# Fitting a helical minibinder to chorismate mutase

Target, chorismate mutase: MTATKLPADCETKDDVRAEIDRIDHALIELFAERHAYVTRMAEIKTDPHEAYVPARIEAIVAKVRERALALDLDEDQAELLWRTLIDWNINYEKGIITARTRKK

Starting minibinder, 93 residues: GLTPAQRRRARRGRRTIRINLTFGAAAYLEEAARHGSTPELREAFLEIFRAALRTARRTGVPPREAYDLADRLLEGDERMQRLVREAYEAFVA

In silico complex, binder last:
């Protein structure tokens, strides 16, 4: 088990790639956990139009930009990532809600 | 005076404040016009405004700049302007 190398301690491209791979794995696990809550939200919603709430989307994006800035991560990058994720979530939720309505 | 790093951080803060408030106010006003101003809708914008205030404080931008912008963007919606002013006053107290 190799201890995590800090960015400053990485001396080769392979050192950096190994740490990024580790982080990507952790990020995917967190995205999977997040996805479970998106699924649950879709189960609670009763109308496909509930999946698209512009004011709520803007509140989420505002929080993400604020947090990114506080962590010295590019705010535009964070917004791009989260708007892409939210758009996917909206379409996913609509599909679940629509499928449930058709079963009735 | 501010150092170059502090000026850069303040510019990032102002930019994020402008983006968040502009998009947030547009989303709020459009939904309020279409479906009415509900407590949930108003709170969604207040969350955005409070985030802008925190960003201002963190980046060395006067919080008043966020308030002045939000107030201007909400021209014509006196209730929302009052709520924003109350949130601003609570933040700076």
């Amino acid at each position: 088990m190799t201890a995590t190398k800090l960015p400053a301690d990485c001396e080769t491209k392979d050192d950096v790639r190994a740490e990024i791979d580790r982080i990507d794995h952790a990020l995917i696990e967190l995205f999977a956990e997040r996805h479970a809550y998106v699924t649950r939200m879709a189960e609670i919603k009763t109308d496909p139009h509930e999946a698209y709430v512009p004011a709520r989307i803007e509140a989420i994006v505002a929080k993400v930009r604020e947090r990114a800035l506080a962590l010295d991560l590019d705010e535009d990058q964070a917004e791009l990532l989260w708007r892409t994720l939210i758009d996917w979530n909206i379409n996913y939720e609509k599909g679940i809600i629509t499928a449930r309505t058709r079963k009735k | 005076g501010l150092t170059p790093a502090q000026r850069r951080r303040a510019r990032r803060g102002r930019r994020t404040i402008r983006i968040n408030l502009t998009f947030g106010a547009a989303a709020y006003l459009e939904e309020a016009a279409r479906h009415g101003s509900t407590p949930e809708l108003r709170e969604a914008f207040l969350e955005i405004f409070r985030a802008a205030l925190r960003t201002a404080r963190r980046t060395g931008v006067p919080p008043r700049e966020a308030y002045d912008l939000a107030d201007r963007l909400l021209e014509g919606d006196e209730r929302m302007q009052r709520l924003v002013r109350e949130a601003y006053e609570a933040f700076v107290a």

The site was a mostly helical stretch of the target. At one end lay P54, A55 and R56. In the middle, the small side chains of A59 and A62 sat among the charged E58, K63, R65 and E66. At the other end, L69 and A70 led into an acidic patch formed by D72, E75 and D76. The binder met this surface with its first two helices.

None of these binders was made or tested in a laboratory, so every structure and binding effect here is a prediction. In each trial, a script edited the best design so far, called the incumbent, and the variant was ranked against it.

## The ends of the interface and their surroundings

Trial 1 combined R9K+R58K. Binder R9, in helix 1, only grazed target L69, while R58, in helix 2, rested against target A70. The variant ranked far worse and could not be placed reliably on the target. Both edits preserved positive charge, so arginine's reach or shape may have mattered at one or both positions.

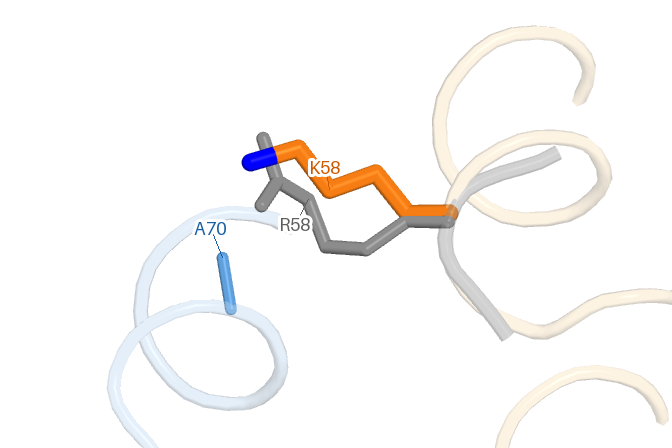
R58K beside target A70, with the old side chain in gray, the new one in orange and the target in blue. Each close-up shows one of several predicted models, with close polar atoms joined by dashes; only those that persist from model to model count as bonds in the text.

In trial 2, the edits were R12Q+I19L+E31R+L41Y. Binder R12 had formed salt bridges with target D72 and E75, and I19 had leaned on target R65. Binder E31 had touched target P54 and hydrogen-bonded to the backbone of A55, a residue that binder L41 just brushed. This combination ranked far worse, with no dependable bound arrangement. Removing R12's charge from the acidic patch was one plausible cause among several.

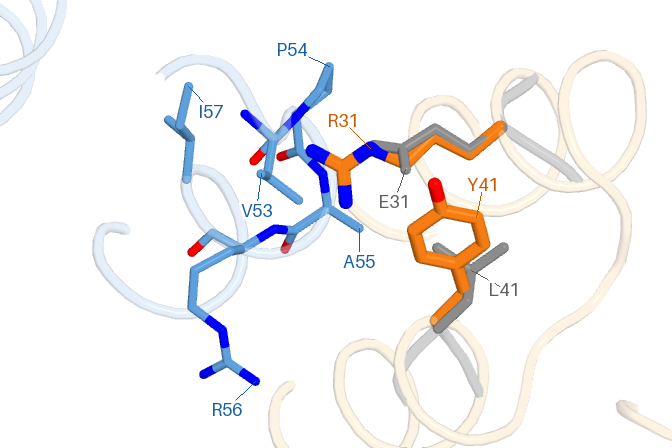
E31R+L41Y overlaid on the earlier pose, near target P54, A55 and R56.

Trial 3 made one edit, L29R, at a helix 1 residue with no consistent target contact. It ranked far worse, and the binder's position became uncertain. The contacts did not explain this, though a charge in place of leucine might have disturbed the binder's own fold.

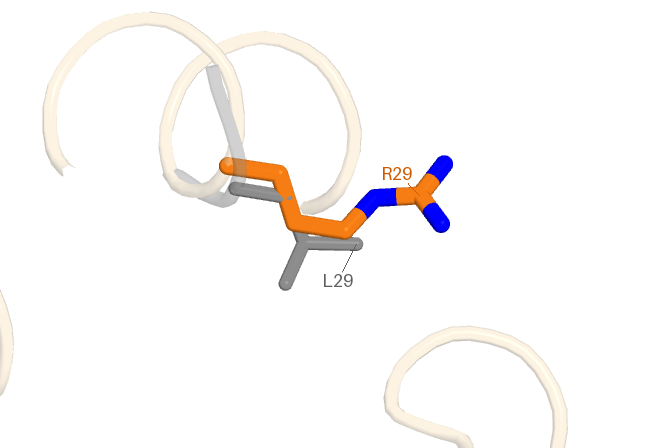
L29R overlaid on the earlier pose, with no target residue near enough to draw.

Trial 4 paired I19V+E47S. Binder I19 lay against target R65, and E47, in helix 2, made salt bridges with target R56 and K63. The pair ranked far worse. V19 still met R65, but S47 merely skimmed target A59, and binder E31 lost its hydrogen bond to target A55. Serine lacks glutamate's charge and length, which made the missing salt bridges the likelier cause, although neither edit was tried alone.

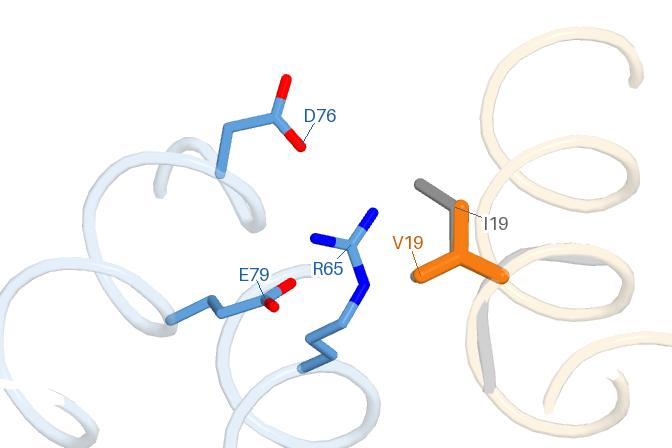
I19V with target R65, D76 and E79.

L41Q, in trial 5, replaced a helix 2 leucine that had only glancing contact with target A55. The design ranked far worse and had no convincing placement. So faint a contact hardly accounted for the drop, and the leucine may instead have supported the binder's helices. The result also made L41Y a suspect in trial 2.

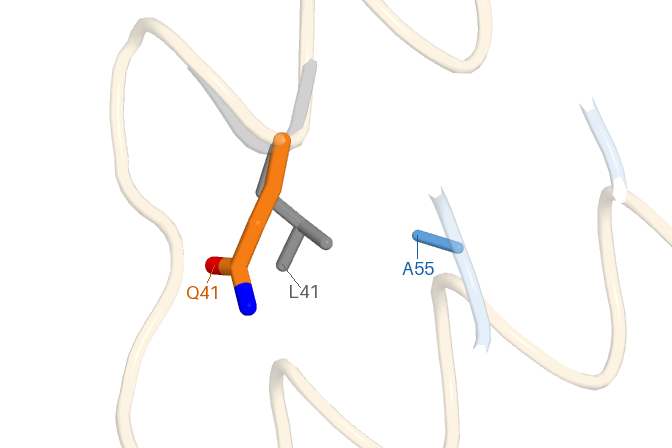
L41Q overlaid on the earlier pose beside target A55.

Trial 6 brought together R12K+I48A+A51L+R54K. Binder R12 paired with target D72 and E75, while I48 covered target E58, A59 and A62. Binder A51 grazed target E66, with which R54 made both close contact and a salt bridge. The variant ranked far worse, leaving the complex poorly defined. Alanine at 48 could have left a central gap, but crowding at 51 or the shorter lysines were also possible causes.

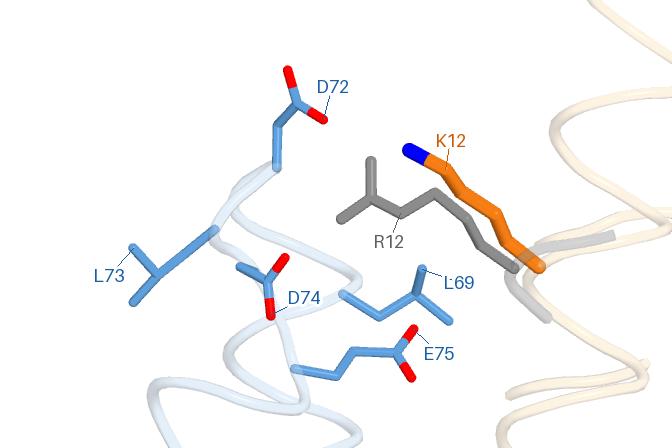
R12K near target L69, D72 and E75.

Trial 7 applied E31Q+L41F. Binder E31 had met target P54 and the A55 backbone, and L41 had lightly touched A55. This design ranked far worse, and no trustworthy pose emerged. Glutamine can still form hydrogen bonds, and position 41 had already proved sensitive, so the lost charge was not necessarily responsible. The starting design remained the incumbent.

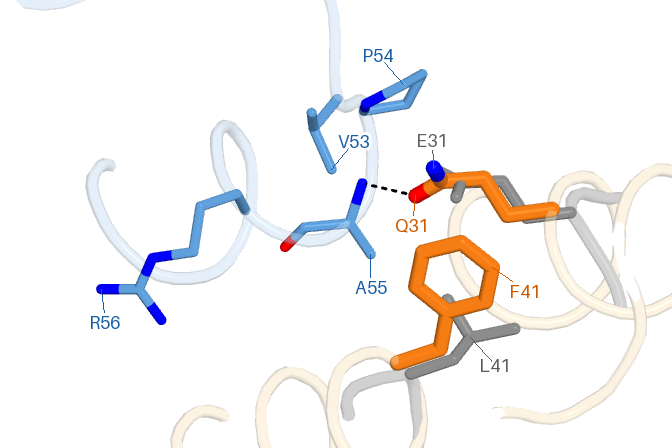
E31Q+L41F beside target V53, P54, A55 and R56.

## Along the target helix, from P54 to A70

Trial 8 changed helix 2 with A44D+T55V. Binder A44 sat against target A55, and T55 made only marginal contact with target E66 and L69. The variant ranked better, and both edits were carried forward. D44 kept the A55 contact and reached target R56, forming a salt bridge, while V55 settled against E66. Binder N20 lost its hydrogen bond to the backbone of target A62. The added charge pairing, the closer nonpolar contact or both presumably outweighed that loss.

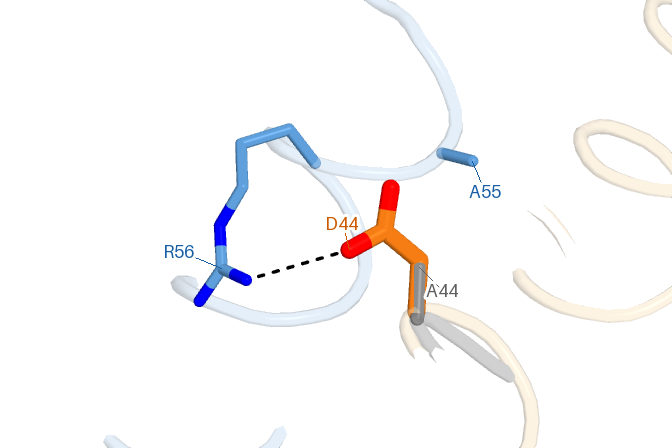
A44D with target A55 and R56.

In trial 9, G24L+A27Y enlarged two small helix 1 residues. G24 had scarcely reached target E58, and A27 had nestled against target P54. The result ranked far worse than the new incumbent, with no reliable docking. There may have been too little room for one or both larger side chains.

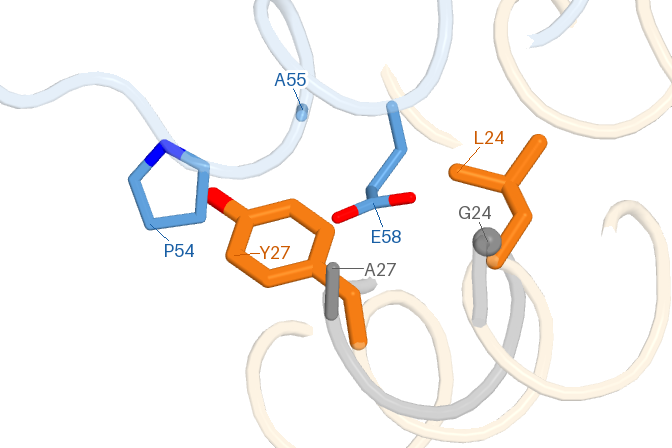
G24L+A27Y near target P54, A55 and E58.

Trial 10 made the single edit R58L. In the incumbent, binder R58 touched target A70 and hydrogen-bonded to its backbone. Leucine ranked better and was kept. It lay against both target L69 and A70, suggesting that this nonpolar patch suited a hydrophobic side chain even at the cost of a hydrogen bond. The lysine in trial 1 had offered no comparable change in chemistry.

Contacts shifted elsewhere too. Binder R12 and T16 now met target L69, and binder A51 met target A62, while binder I19 and T59 lost contact with target R65 and L69, respectively.

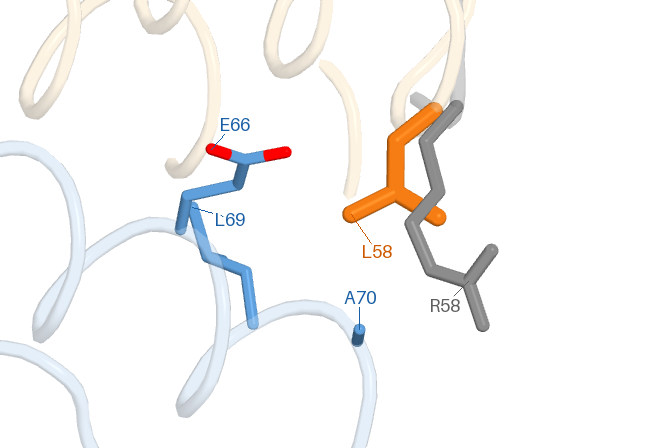
R58L with target E66, L69 and A70.

## The middle of the site, around A62

Trial 11 introduced R15Q+N20L+E47D+I48L. Binder R15 paired with target D76 while lying near the like-charged R65, and N20 touched target A62. Binder E47 bridged target R56 and K63, and I48 covered target E58, A59 and A62. The set ranked far worse. Both leucines retained their predecessors' contacts, but neither Q15 nor D47 engaged the target consistently. Lost salt bridges were the likely problem: aspartate preserved the charge at 47 but, being one carbon shorter, apparently could not reach.

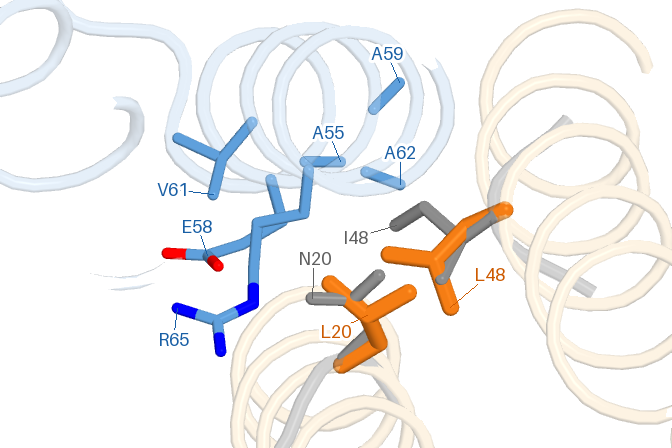
N20L+I48L around target E58, A59, A62 and R65.

For trial 12, the edits were F23D+A51K. Binder F23 had rested on target E58, and binder A51 on target A62. The variant ranked far worse and lacked a well-defined pose. Aspartate might have been repelled by E58, or lysine might have been awkward to accommodate in the middle of the interface.

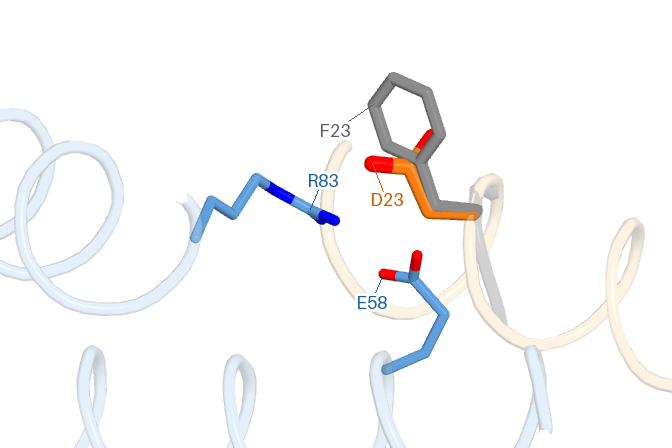
F23D overlaid on the earlier pose, with target E58 and R83.

Trial 13 combined N20M+F23A+E31M+I48V. Binder N20 touched target A62, F23 touched target E58, and E31 by now only brushed target P54. Binder I48 spanned target E58, A59 and A62. This set ranked better, and all four edits entered the incumbent.

M31 lay across target V53, P54 and A55. M20 and V48 preserved the earlier contacts, whereas A23 hardly reached E58. Binder R12 gained a hydrogen bond to the backbone of target L73, and binder I19 and T59 recovered their contacts. Binder T16 no longer pressed against target R65, nor V55 against target L69. A flexible methionine covering a nonpolar patch was an appealing explanation, but no edit could be credited separately.

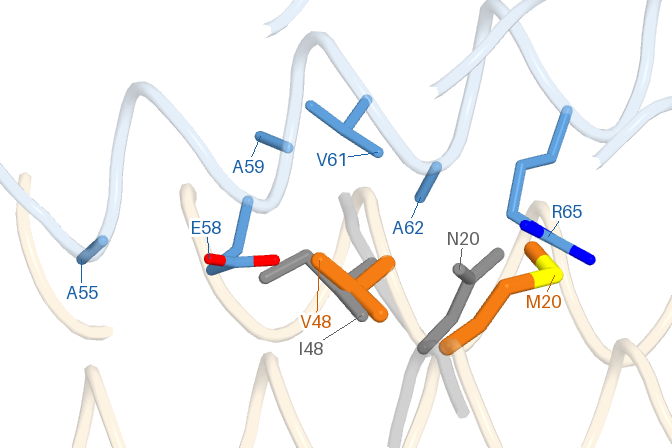
N20M+I48V around target E58, A59, A62 and R65.

## E66, L69 and the acidic patch

Trial 14 made the edit R54F, replacing a helix 2 arginine that lay along target E66 and formed a salt bridge with it. The design ranked far worse, and its placement was unresolved. Phenylalanine offers bulk but no charge to complement glutamate, so the salt bridge was probably important.

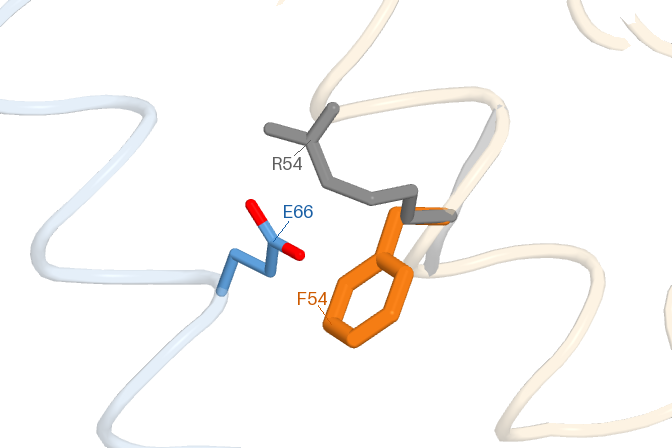
R54F overlaid on the earlier pose beside target E66.

R9Y, in trial 15, changed the helix 1 arginine that just skimmed target L69. It ranked about the same, and the incumbent stayed. Y9 rested on L69 and hydrogen-bonded to its backbone. However, binder R12 lost its close contacts with target L69 and E75 and its hydrogen bond to L73. The gains and losses seemed to cancel.

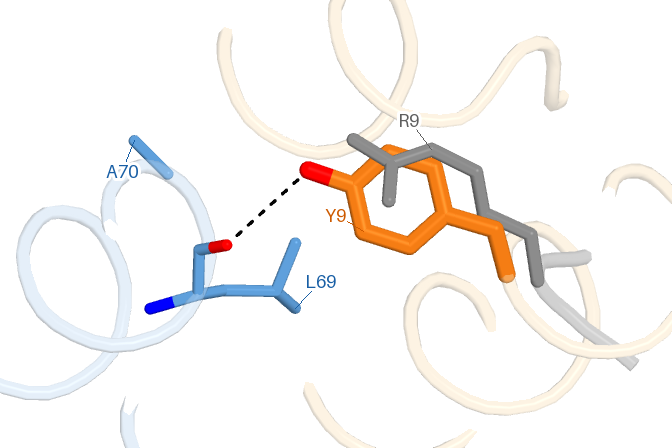
R9Y with target L69 and A70.

Trial 16 applied R9D+R15L+A23K+A51M. Binder R9 and A23 had faint contacts with target L69 and E58, respectively. Binder R15 paired with target D76, and A51 touched target A62. The variant ranked worse.

D9 and L15 had no lasting target contacts. K23 met target E58 and formed a salt bridge with E79, but also approached the target's positive R83. M51 spread over target A62, K63 and E66, and binder L58 also reached E66. These additions may not have repaid the lost D76 pairing and the new repulsion.

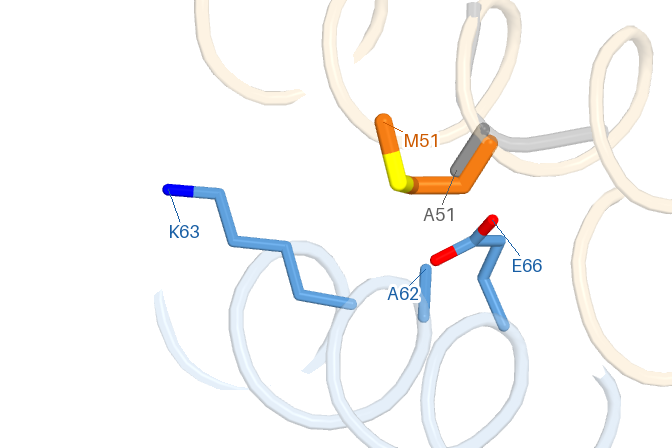
A51M with target A62, K63 and E66.

Trial 17 paired R12F+E47V. Binder R12 had salt bridges to target D72 and E75, contact with L69 and a hydrogen bond to the L73 backbone. Binder E47 bridged target R56 and K63 and touched A59. The pair ranked far worse, with no credible bound position. Neither nonpolar replacement could supply those charged interactions, which probably explained the drop, though their shares were unknown.

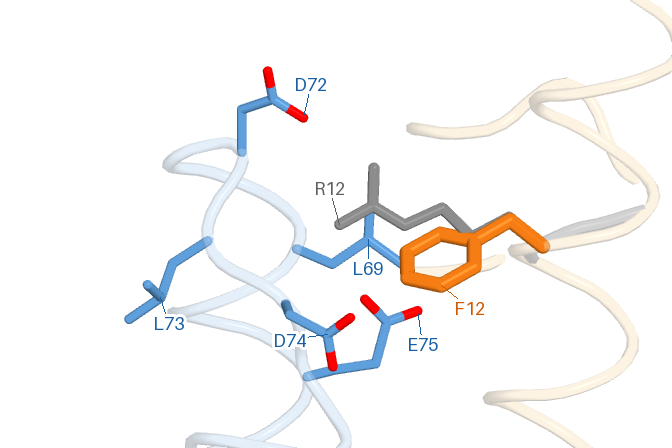
R12F overlaid on the earlier pose, near target L69, D72, L73 and E75.

## The whole interface

The best design carried N20M+F23A+E31M+A44D+I48V+T55V+R58L, from trials 8, 10 and 13. It ranked far better than the start, and its interface was predicted with confidence.

Final sequence: GLTPAQRRRARRGRRTIRIMLTAGAAAYLEMAARHGSTPELREDFLEVFRAALRVARLTGVPPREAYDLADRLLEGDERMQRLVREAYEAFVA

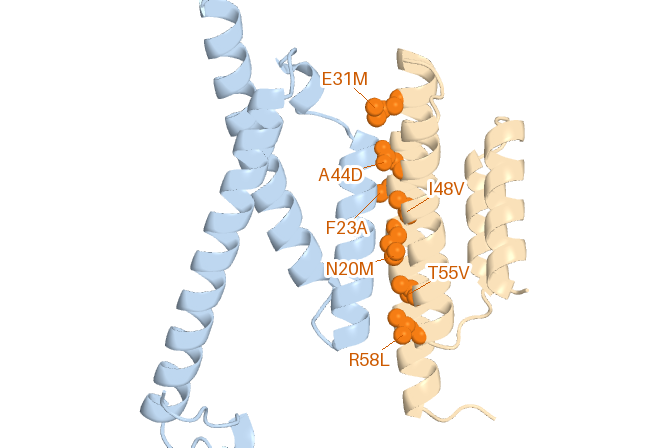
The final complex, with the target in pale blue, the binder in pale orange and side chains that differ from the start as orange spheres.

The predictions favored long, charged side chains matched to the target's local charges. Binder R12 faced target D72 and E75, R15 faced D76, and R54 faced E66, while binder E47 paired with target R56 and K63. Every variant that replaced one of these ranked worse or far worse, although only R54 was changed alone. Binder D44 added a partner for R56 as part of a favorable pair of edits.

Among those charges, the predictions favored nonpolar coverage of nonpolar patches. The clearest case was binder L58 on target L69 and A70. Grouped edits supported binder M31 over target V53, P54 and A55, binder M20 and V48 around target A62, and binder V55 beside target E66.

The predictions argued against polar replacements for binder L29 and L41, despite their minimal target contact. More tentatively, they disfavored bulk at binder positions 24, 27 and 51, and an acid at 23. They also gave reason for caution with charge-preserving swaps such as E47D, since a side chain needed the reach to meet its partner as well as the matching charge.